Tuning a nanobody against a RelE/ParE family toxin

The target, a type II toxin-antitoxin system RelE/ParE family toxin from Halobacteria: MPLTVSEVTLHTEYVFSDLSSSKFSDQDKEDVLDDVDELREQLTTWNRYLNQSLGTLTTDGPHTVYRRRVGDLRSYFVRDGDTLWCIGVGERKNTYDRDLDKIIKRADTL

The starting binder, a 114-residue nanobody: QVQLVESGGGLVQAEGSLRLSCLVSGDFSNALESGWYRQAPGKQREFVARILFDGSTSYADSVRGRFTISKDNSKKTLYLQMGSLQPEDTAVYYCRLIDRRFYWGQGTQVTVSS

Here is the predicted structure of the unmutated complex.
Amino acid sequence: MPLTVSEVTLHTEYVFSDLSSSKFSDQDKEDVLDDVDELREQLTTWNRYLNQSLGTLTTDGPHTVYRRRVGDLRSYFVRDGDTLWCIGVGERKNTYDRDLDKIIKRADTL
Amino acid sequence: QVQLVESGGGLVQAEGSLRLSCLVSGDFSNALESGWYRQAPGKQREFVARILFDGSTSYADSVRGRFTISKDNSKKTLYLQMGSLQPEDTAVYYCRLIDRRFYWGQGTQVTVSS
Repeated sequence: MPLTVSEVTLHTEYVFSDLSSSKFSDQDKEDVLDDVDELREQLTTWNRYLNQSLGTLTTDGPHTVYRRRVGDLRSYFVRDGDTLWCIGVGERKNTYDRDLDKIIKRADTL
Repeated sequence: QVQLVESGGGLVQAEGSLRLSCLVSGDFSNALESGWYRQAPGKQREFVARILFDGSTSYADSVRGRFTISKDNSKKTLYLQMGSLQPEDTAVYYCRLIDRRFYWGQGTQVTVSS
């Protein structure tokens, strides 16, 4: 089923926590934030479906986790109602399993 | 919702100075980014300056050394001090705030005449 959202939101505490790691350069932080703004434009201004702009990760729980490549990084999203939340950032080299446990726990707090 | 209102634009002669202000309707001390962008007629909007959540600042090469970004959380205001202005700096200047959402102001016109 193609899904849309009317809003893209960043979870500032979780995104701040991830981007504060010494493994992310200042350019990495800027690239991730600029990419989320580009995604917001695609989804809310151009009305693209989520699966046109994001990859989907299969999970065992109630959350569908979306991801998007940003250079050597990966941003993670979940939908809550009509809002898409950016709730994490990881290195693209990491397996999804390492990131998903964190992302699923965060999604439960929304 | 957070609202952003730019002010301080206007007409100024080359080599002059202006200080732009962006009044934010709420607390933005923990914003992921507070920044300034500009768009000249017929051009794409471009980055000018930003303050990231860790306090670091960055500037476009074309303005480095001439412009200074700062903020005053108690006044809920983001500033852009522009010095040594040139006709190429003529543009509509926008503030952008990244918090939970992306917020843009309506822009303020800066015109630099020779």

The site combined a strand of the target, E7 to L10, with a neighboring helical surface. It offered hydrophobic side chains such as L10, F16, L33 and V36, bordered by K29, R40 and the acidic D26, E30, D34 and D37. Numbering runs sequentially along each chain and follows no antibody scheme. All structures and changes in binding here were computed, not measured. Each mutant was built on and compared with the reference, the best design up to that point.

1. D99L replaced a CDR3 aspartate that only grazed the target's L10 and T12. The predicted bond with the target was weaker than in the reference. Leucine made the same glancing contacts, which left the loss unexplained.

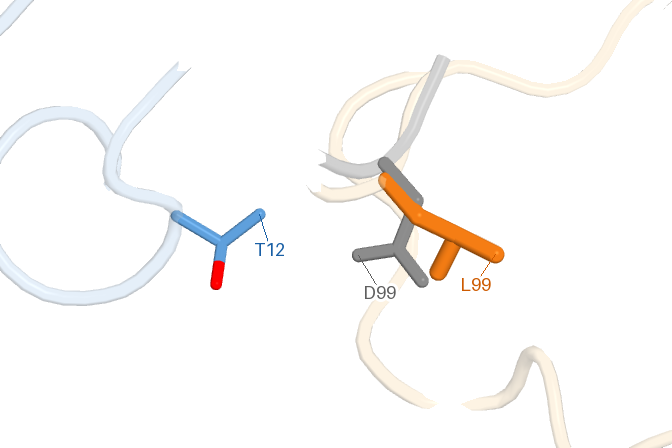
D99L beside the target's T12, with the old side chain gray, the new one orange and target residues blue. In every panel, a dashed line is a polar contact in that particular model; the text follows the consensus of the predictions, so the two can differ.

2. L32K+I98T changed a CDR1 leucine nestled against the target's L10, T12, F16 and L33, and a CDR3 isoleucine that brushed its L10 and L33. This mutant was predicted to be a far weaker binder, with no reliable placement on the target. Polar groups probably suited this greasy patch poorly, though the two effects could not be separated.

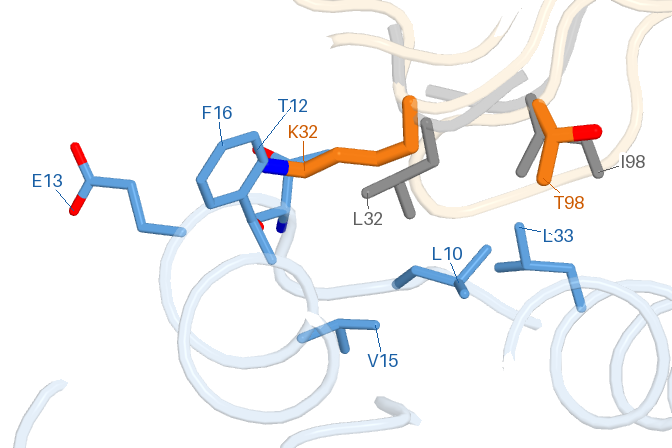
L32K+I98T laid onto the reference pose, with the target's L10, T12, F16 and L33.

3. L32I swapped that same leucine for its isomer. The substitution compromised predicted affinity. Isoleucine kept the target's L10, T12 and L33 but lost F16, suggesting that shape mattered here as well as hydrophobicity.

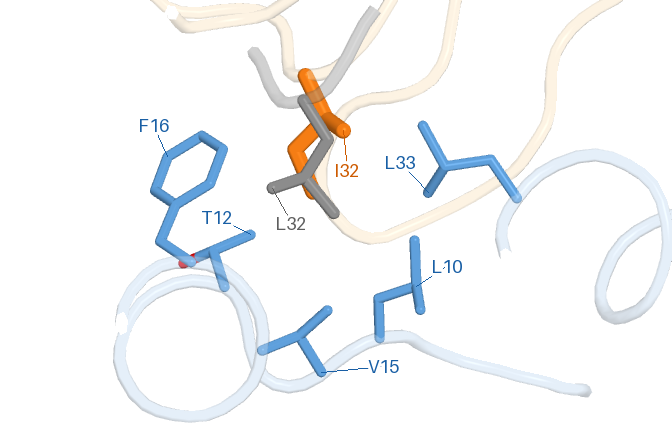
L32I among the target's L10, T12, V15, F16 and L33.

4. R50F+D54Y altered two CDR2 residues: R50 lay against the target's E30 and paired with D34, while D54 paired with its K29 close to D26. The computed verdict was a large loss. No dependable pose emerged, perhaps because bulky rings had replaced salt-bridging groups on a charged surface.

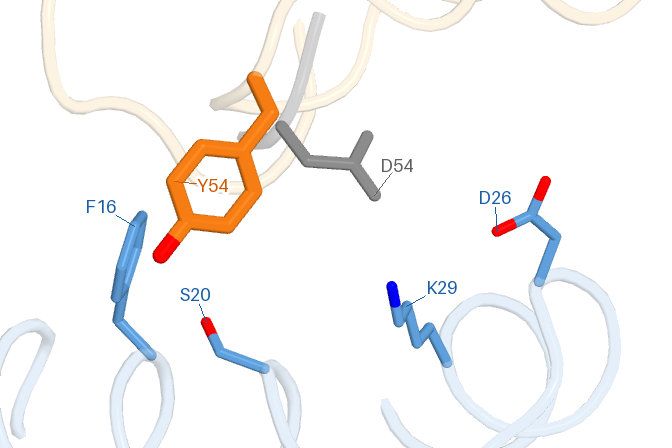
D54Y laid onto the reference pose, with the target's F16, S20, D26 and K29.

5. F53L+D54L replaced a phenylalanine resting on the target's F16, L19 and K29, along with the aspartate paired with K29. Calculations indicated that this strongly disfavored complex formation, and the binder's position became uncertain. Losing the salt bridge may have contributed, but neither substitution was tested alone.

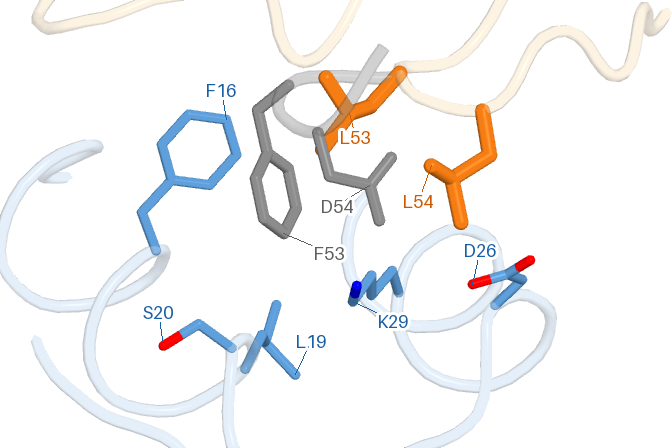
F53L+D54L near the target's F16, L19, S20, D26 and K29.

6. R100L changed a CDR3 residue whose backbone hydrogen-bonded to the backbone of the target's L10. The modelled bond with the target was much weaker, and no convincing pose was found. A backbone contact needs no particular side chain, so the contacts did not explain this.

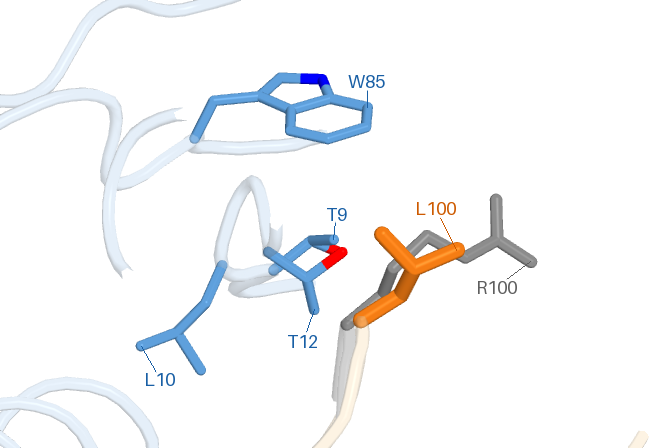
R100L beside the target's T9, L10, T12 and W85.

7. R100A trimmed the same arginine to a methyl group. This mutant was predicted to bind more strongly and became the reference. The backbone bond to the target's L10 survived. Elsewhere, the binder's Y37 gained a hydrogen bond to the target's D34, while its L52 and S56 reached the target's D26. A small side chain may have let the nanobody settle more closely than arginine or leucine allowed.

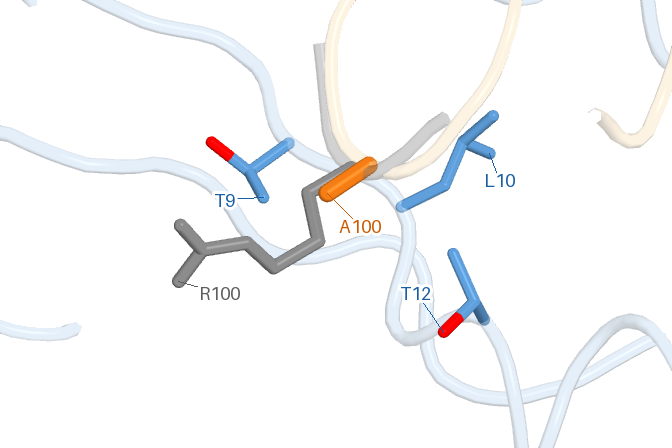
R100A beside the target's T9, L10 and T12.

8. N30T+D99K changed a CDR1 asparagine with no lasting target contact and the aspartate skimming the target's L10 and T12. The pair severely compromised predicted affinity. The model could not place the binder with confidence, a result that such sparse contacts did not account for.

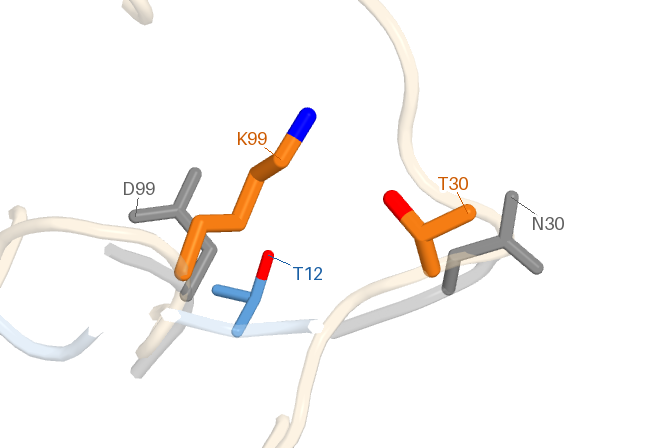
N30T+D99K, with the target's T12.

9. S34L+D99K combined the same lysine with a change at a CDR1 serine that made no consistent contact. The predicted result was a large loss. Neither new side chain gained a partner, and the binder's L52 and S56 let go of the target's D26, hinting at an indirect shift in the fit.

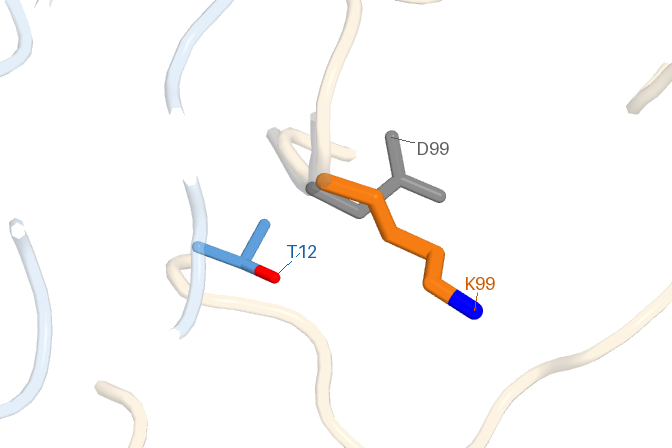
D99K from the double mutant, near the target's T12.

10. E33L+F53G removed a CDR1 glutamate lying near the target's like-charged D34, and the ring that covered its F16, L19, S20 and K29. In the calculations this favored complex formation, and both substitutions were carried forward. The new leucine packed against the target's E30 and L33, while the glycine barely reached F16. The binder's L32 picked up the target's V15, its Y37 and R50 switched from D34 to E30, and its L52 left E30. Trading charge repulsion for packing was a plausible benefit, although the glycine could also have helped.

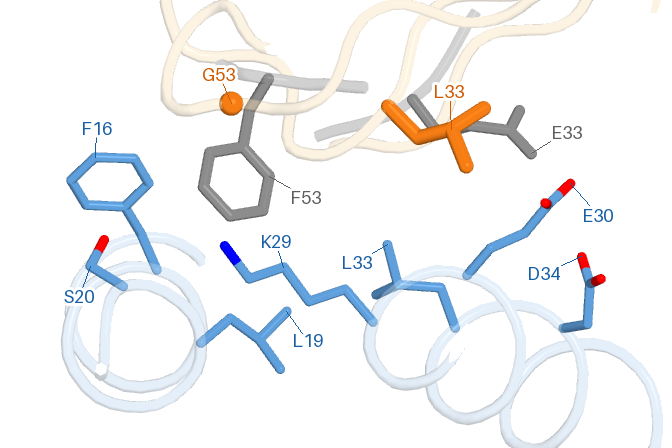
E33L+F53G, with the target's F16, K29, E30, L33 and D34.

11. D99K now stood alone, again replacing the aspartate at the fringe of the target's L10 and T12. The bond with the target was predicted to be weaker. Contacts were unchanged. Since leucine had also fared worse, aspartate may have been supporting the shape of the loop.

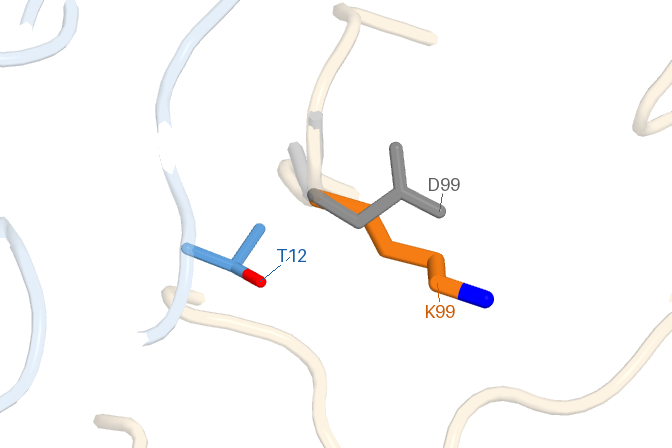
D99K next to the target's T12.

12. A100H+F102V changed the alanine backbone-bonded to the target's L10 and a CDR3 phenylalanine spanning its L10, V36, D37 and R40. The mutant was a much weaker binder in the model. Histidine preserved the backbone bond, but valine reached only D37, and the binder's R101 ended up near the target's like-charged R40. Lost packing was the likeliest cause, though histidine may have added to it.

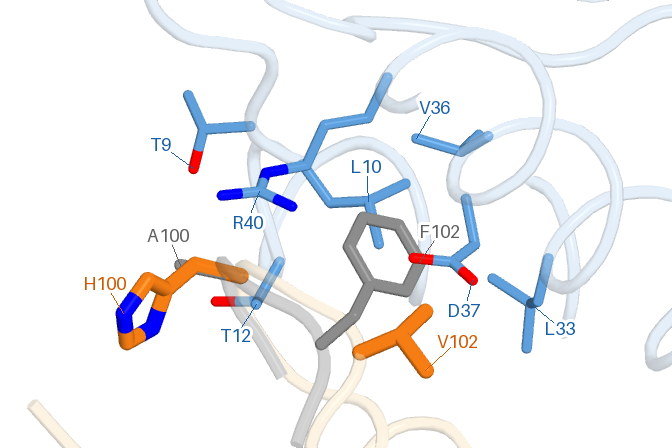
A100H+F102V, with the target's T9, L10, V36, D37 and R40.

13. D54S+R101Y replaced the aspartate paired with the target's K29 and a CDR3 arginine that packed and paired with its E7. These substitutions reduced predicted affinity. Serine just brushed the target's F16, and tyrosine lay against E7 and T9. The new contacts apparently did not make up for the missing salt bridges.

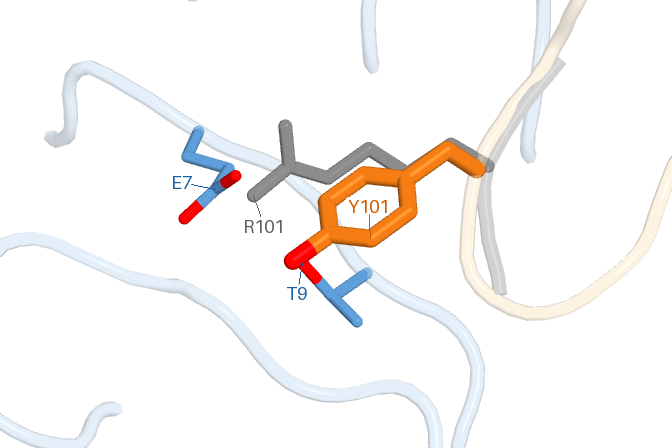
R101Y beside the target's E7 and T9.

14. S34L+R50I changed the noncontacting serine and the arginine now packed and paired with the target's E30. The computed verdict was a gain, and this mutant became the reference. Isoleucine still rested on E30, and the binder's R96 added E30 to its existing partners, the target's D34 and D37. The binder's L34 made no steady contact, and its R101 lost its packing on E7 but kept the salt bridge. Removing R50 may have freed E30 for R96, though a contribution from L34 could not be excluded.

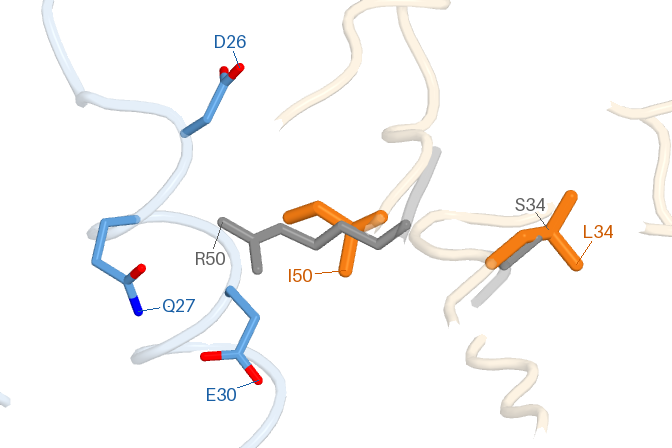
S34L+R50I, with the target's D26, Q27 and E30.

15. I50K put a positive charge in place of the isoleucine resting on the target's E30. Calculations indicated that it strongly disfavored complex formation. Lysine formed a salt bridge with E30 and the binder's R101 regained its packing on E7, but R96 lost E30. Like the original arginine, lysine seemed to compete with R96, so a new salt bridge was not necessarily a net benefit.

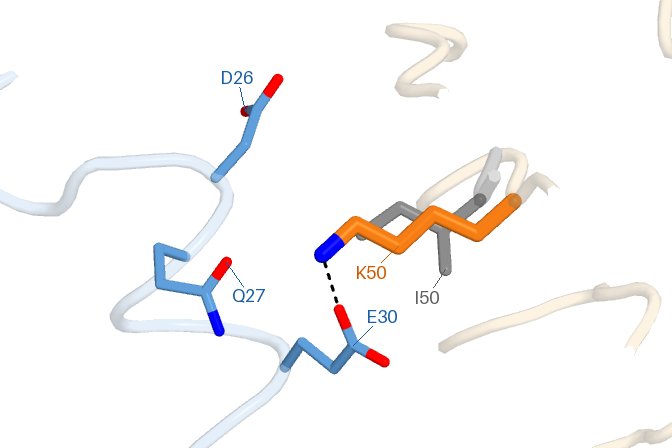
I50K near the target's D26, Q27 and E30.

16. I98E replaced an isoleucine that by now packed against the target's L33. The predicted bond was far weaker, with no trustworthy pose. A carboxylate was probably costly to bury against leucine, especially on an already acidic surface.

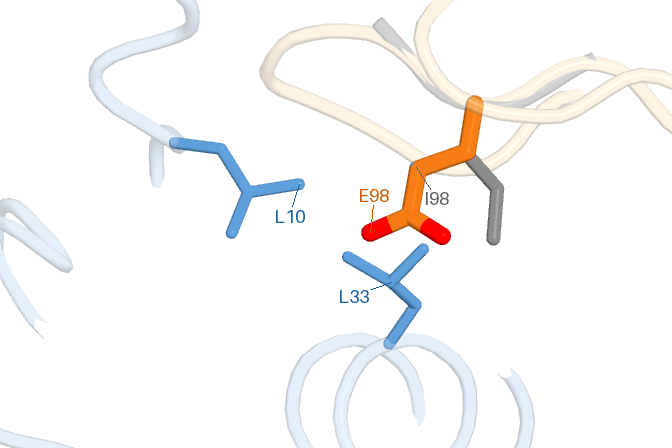
I98E laid onto the reference pose, with the target's L10 and L33.

17. G53L+F102D changed the glycine at the edge of the target's F16 and the phenylalanine covering its L10, V36, D37 and R40. This mutant was predicted to be a far weaker binder and could not be placed reliably. Aspartate would have given up the ring's packing and brought a like charge near D37, although the leucine's share remained unknown.

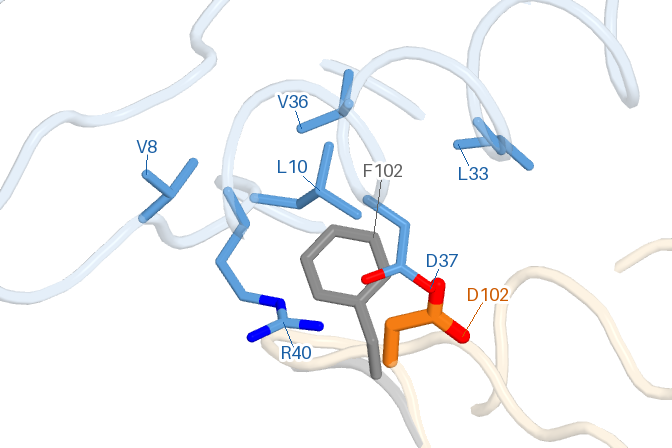
F102D laid onto the reference pose, with the target's L10, V36, D37 and R40.

18. L52A shortened a CDR2 leucine lying across the target's D26 and K29. The substitution sharply compromised predicted affinity and left the pose uncertain. Charged residues also offer carbon surfaces for packing, and alanine was probably too short to cover them.

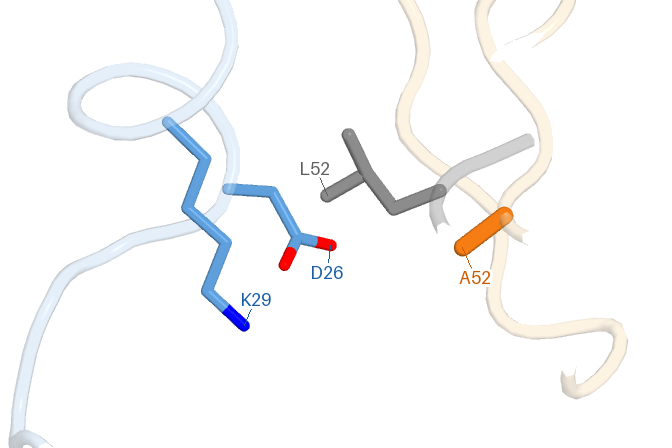
L52A laid onto the reference pose, with the target's D26 and K29.

The best design overall was mutant 14, carrying E33L+S34L+R50I+F53G+R100A. It was predicted to bind far better than the starting nanobody, and its interface was modelled with confidence.

Its sequence: QVQLVESGGGLVQAEGSLRLSCLVSGDFSNALLLGWYRQAPGKQREFVAIILGDGSTSYADSVRGRFTISKDNSKKTLYLQMGSLQPEDTAVYYCRLIDARFYWGQGTQVTVSS

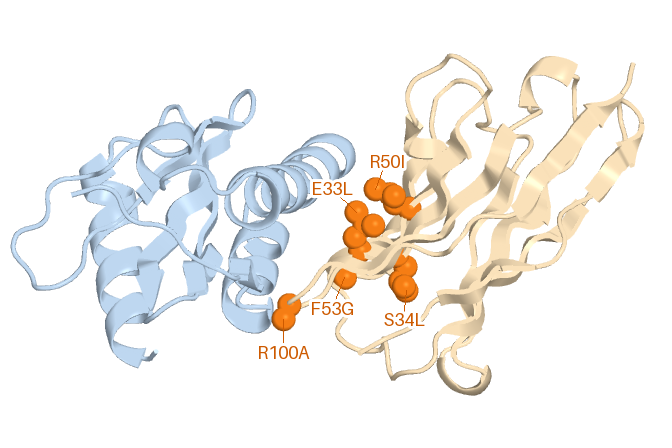
The whole final complex, with the target pale blue, the binder pale orange and side chains that differ from the start as orange spheres.

For this target, the predictions favor a hydrophobic center on the binder: leucine at 32 against the target's L10, V15, F16 and L33, isoleucine at 98 against its L33, and phenylalanine at 102 across its L10 and V36. They also favor leucine at binder position 52 over the target's D26 and K29, and a small residue at 100, where the backbone meets the target's L10. Uncharged, aliphatic side chains at binder positions 33 and 50 appear to suit the area around the target's E30, though each arrived with a second substitution.

Around that center, the predictions favor keeping the binder's R96 for the target's E30, D34 and D37, R101 for its E7 and D54 for its K29, along with the binder's D99 despite its scant contact. They argue against putting charges in the hydrophobic patch, shrinking the binder's L52 or F102, and adding a positive residue at 50 that could compete with R96.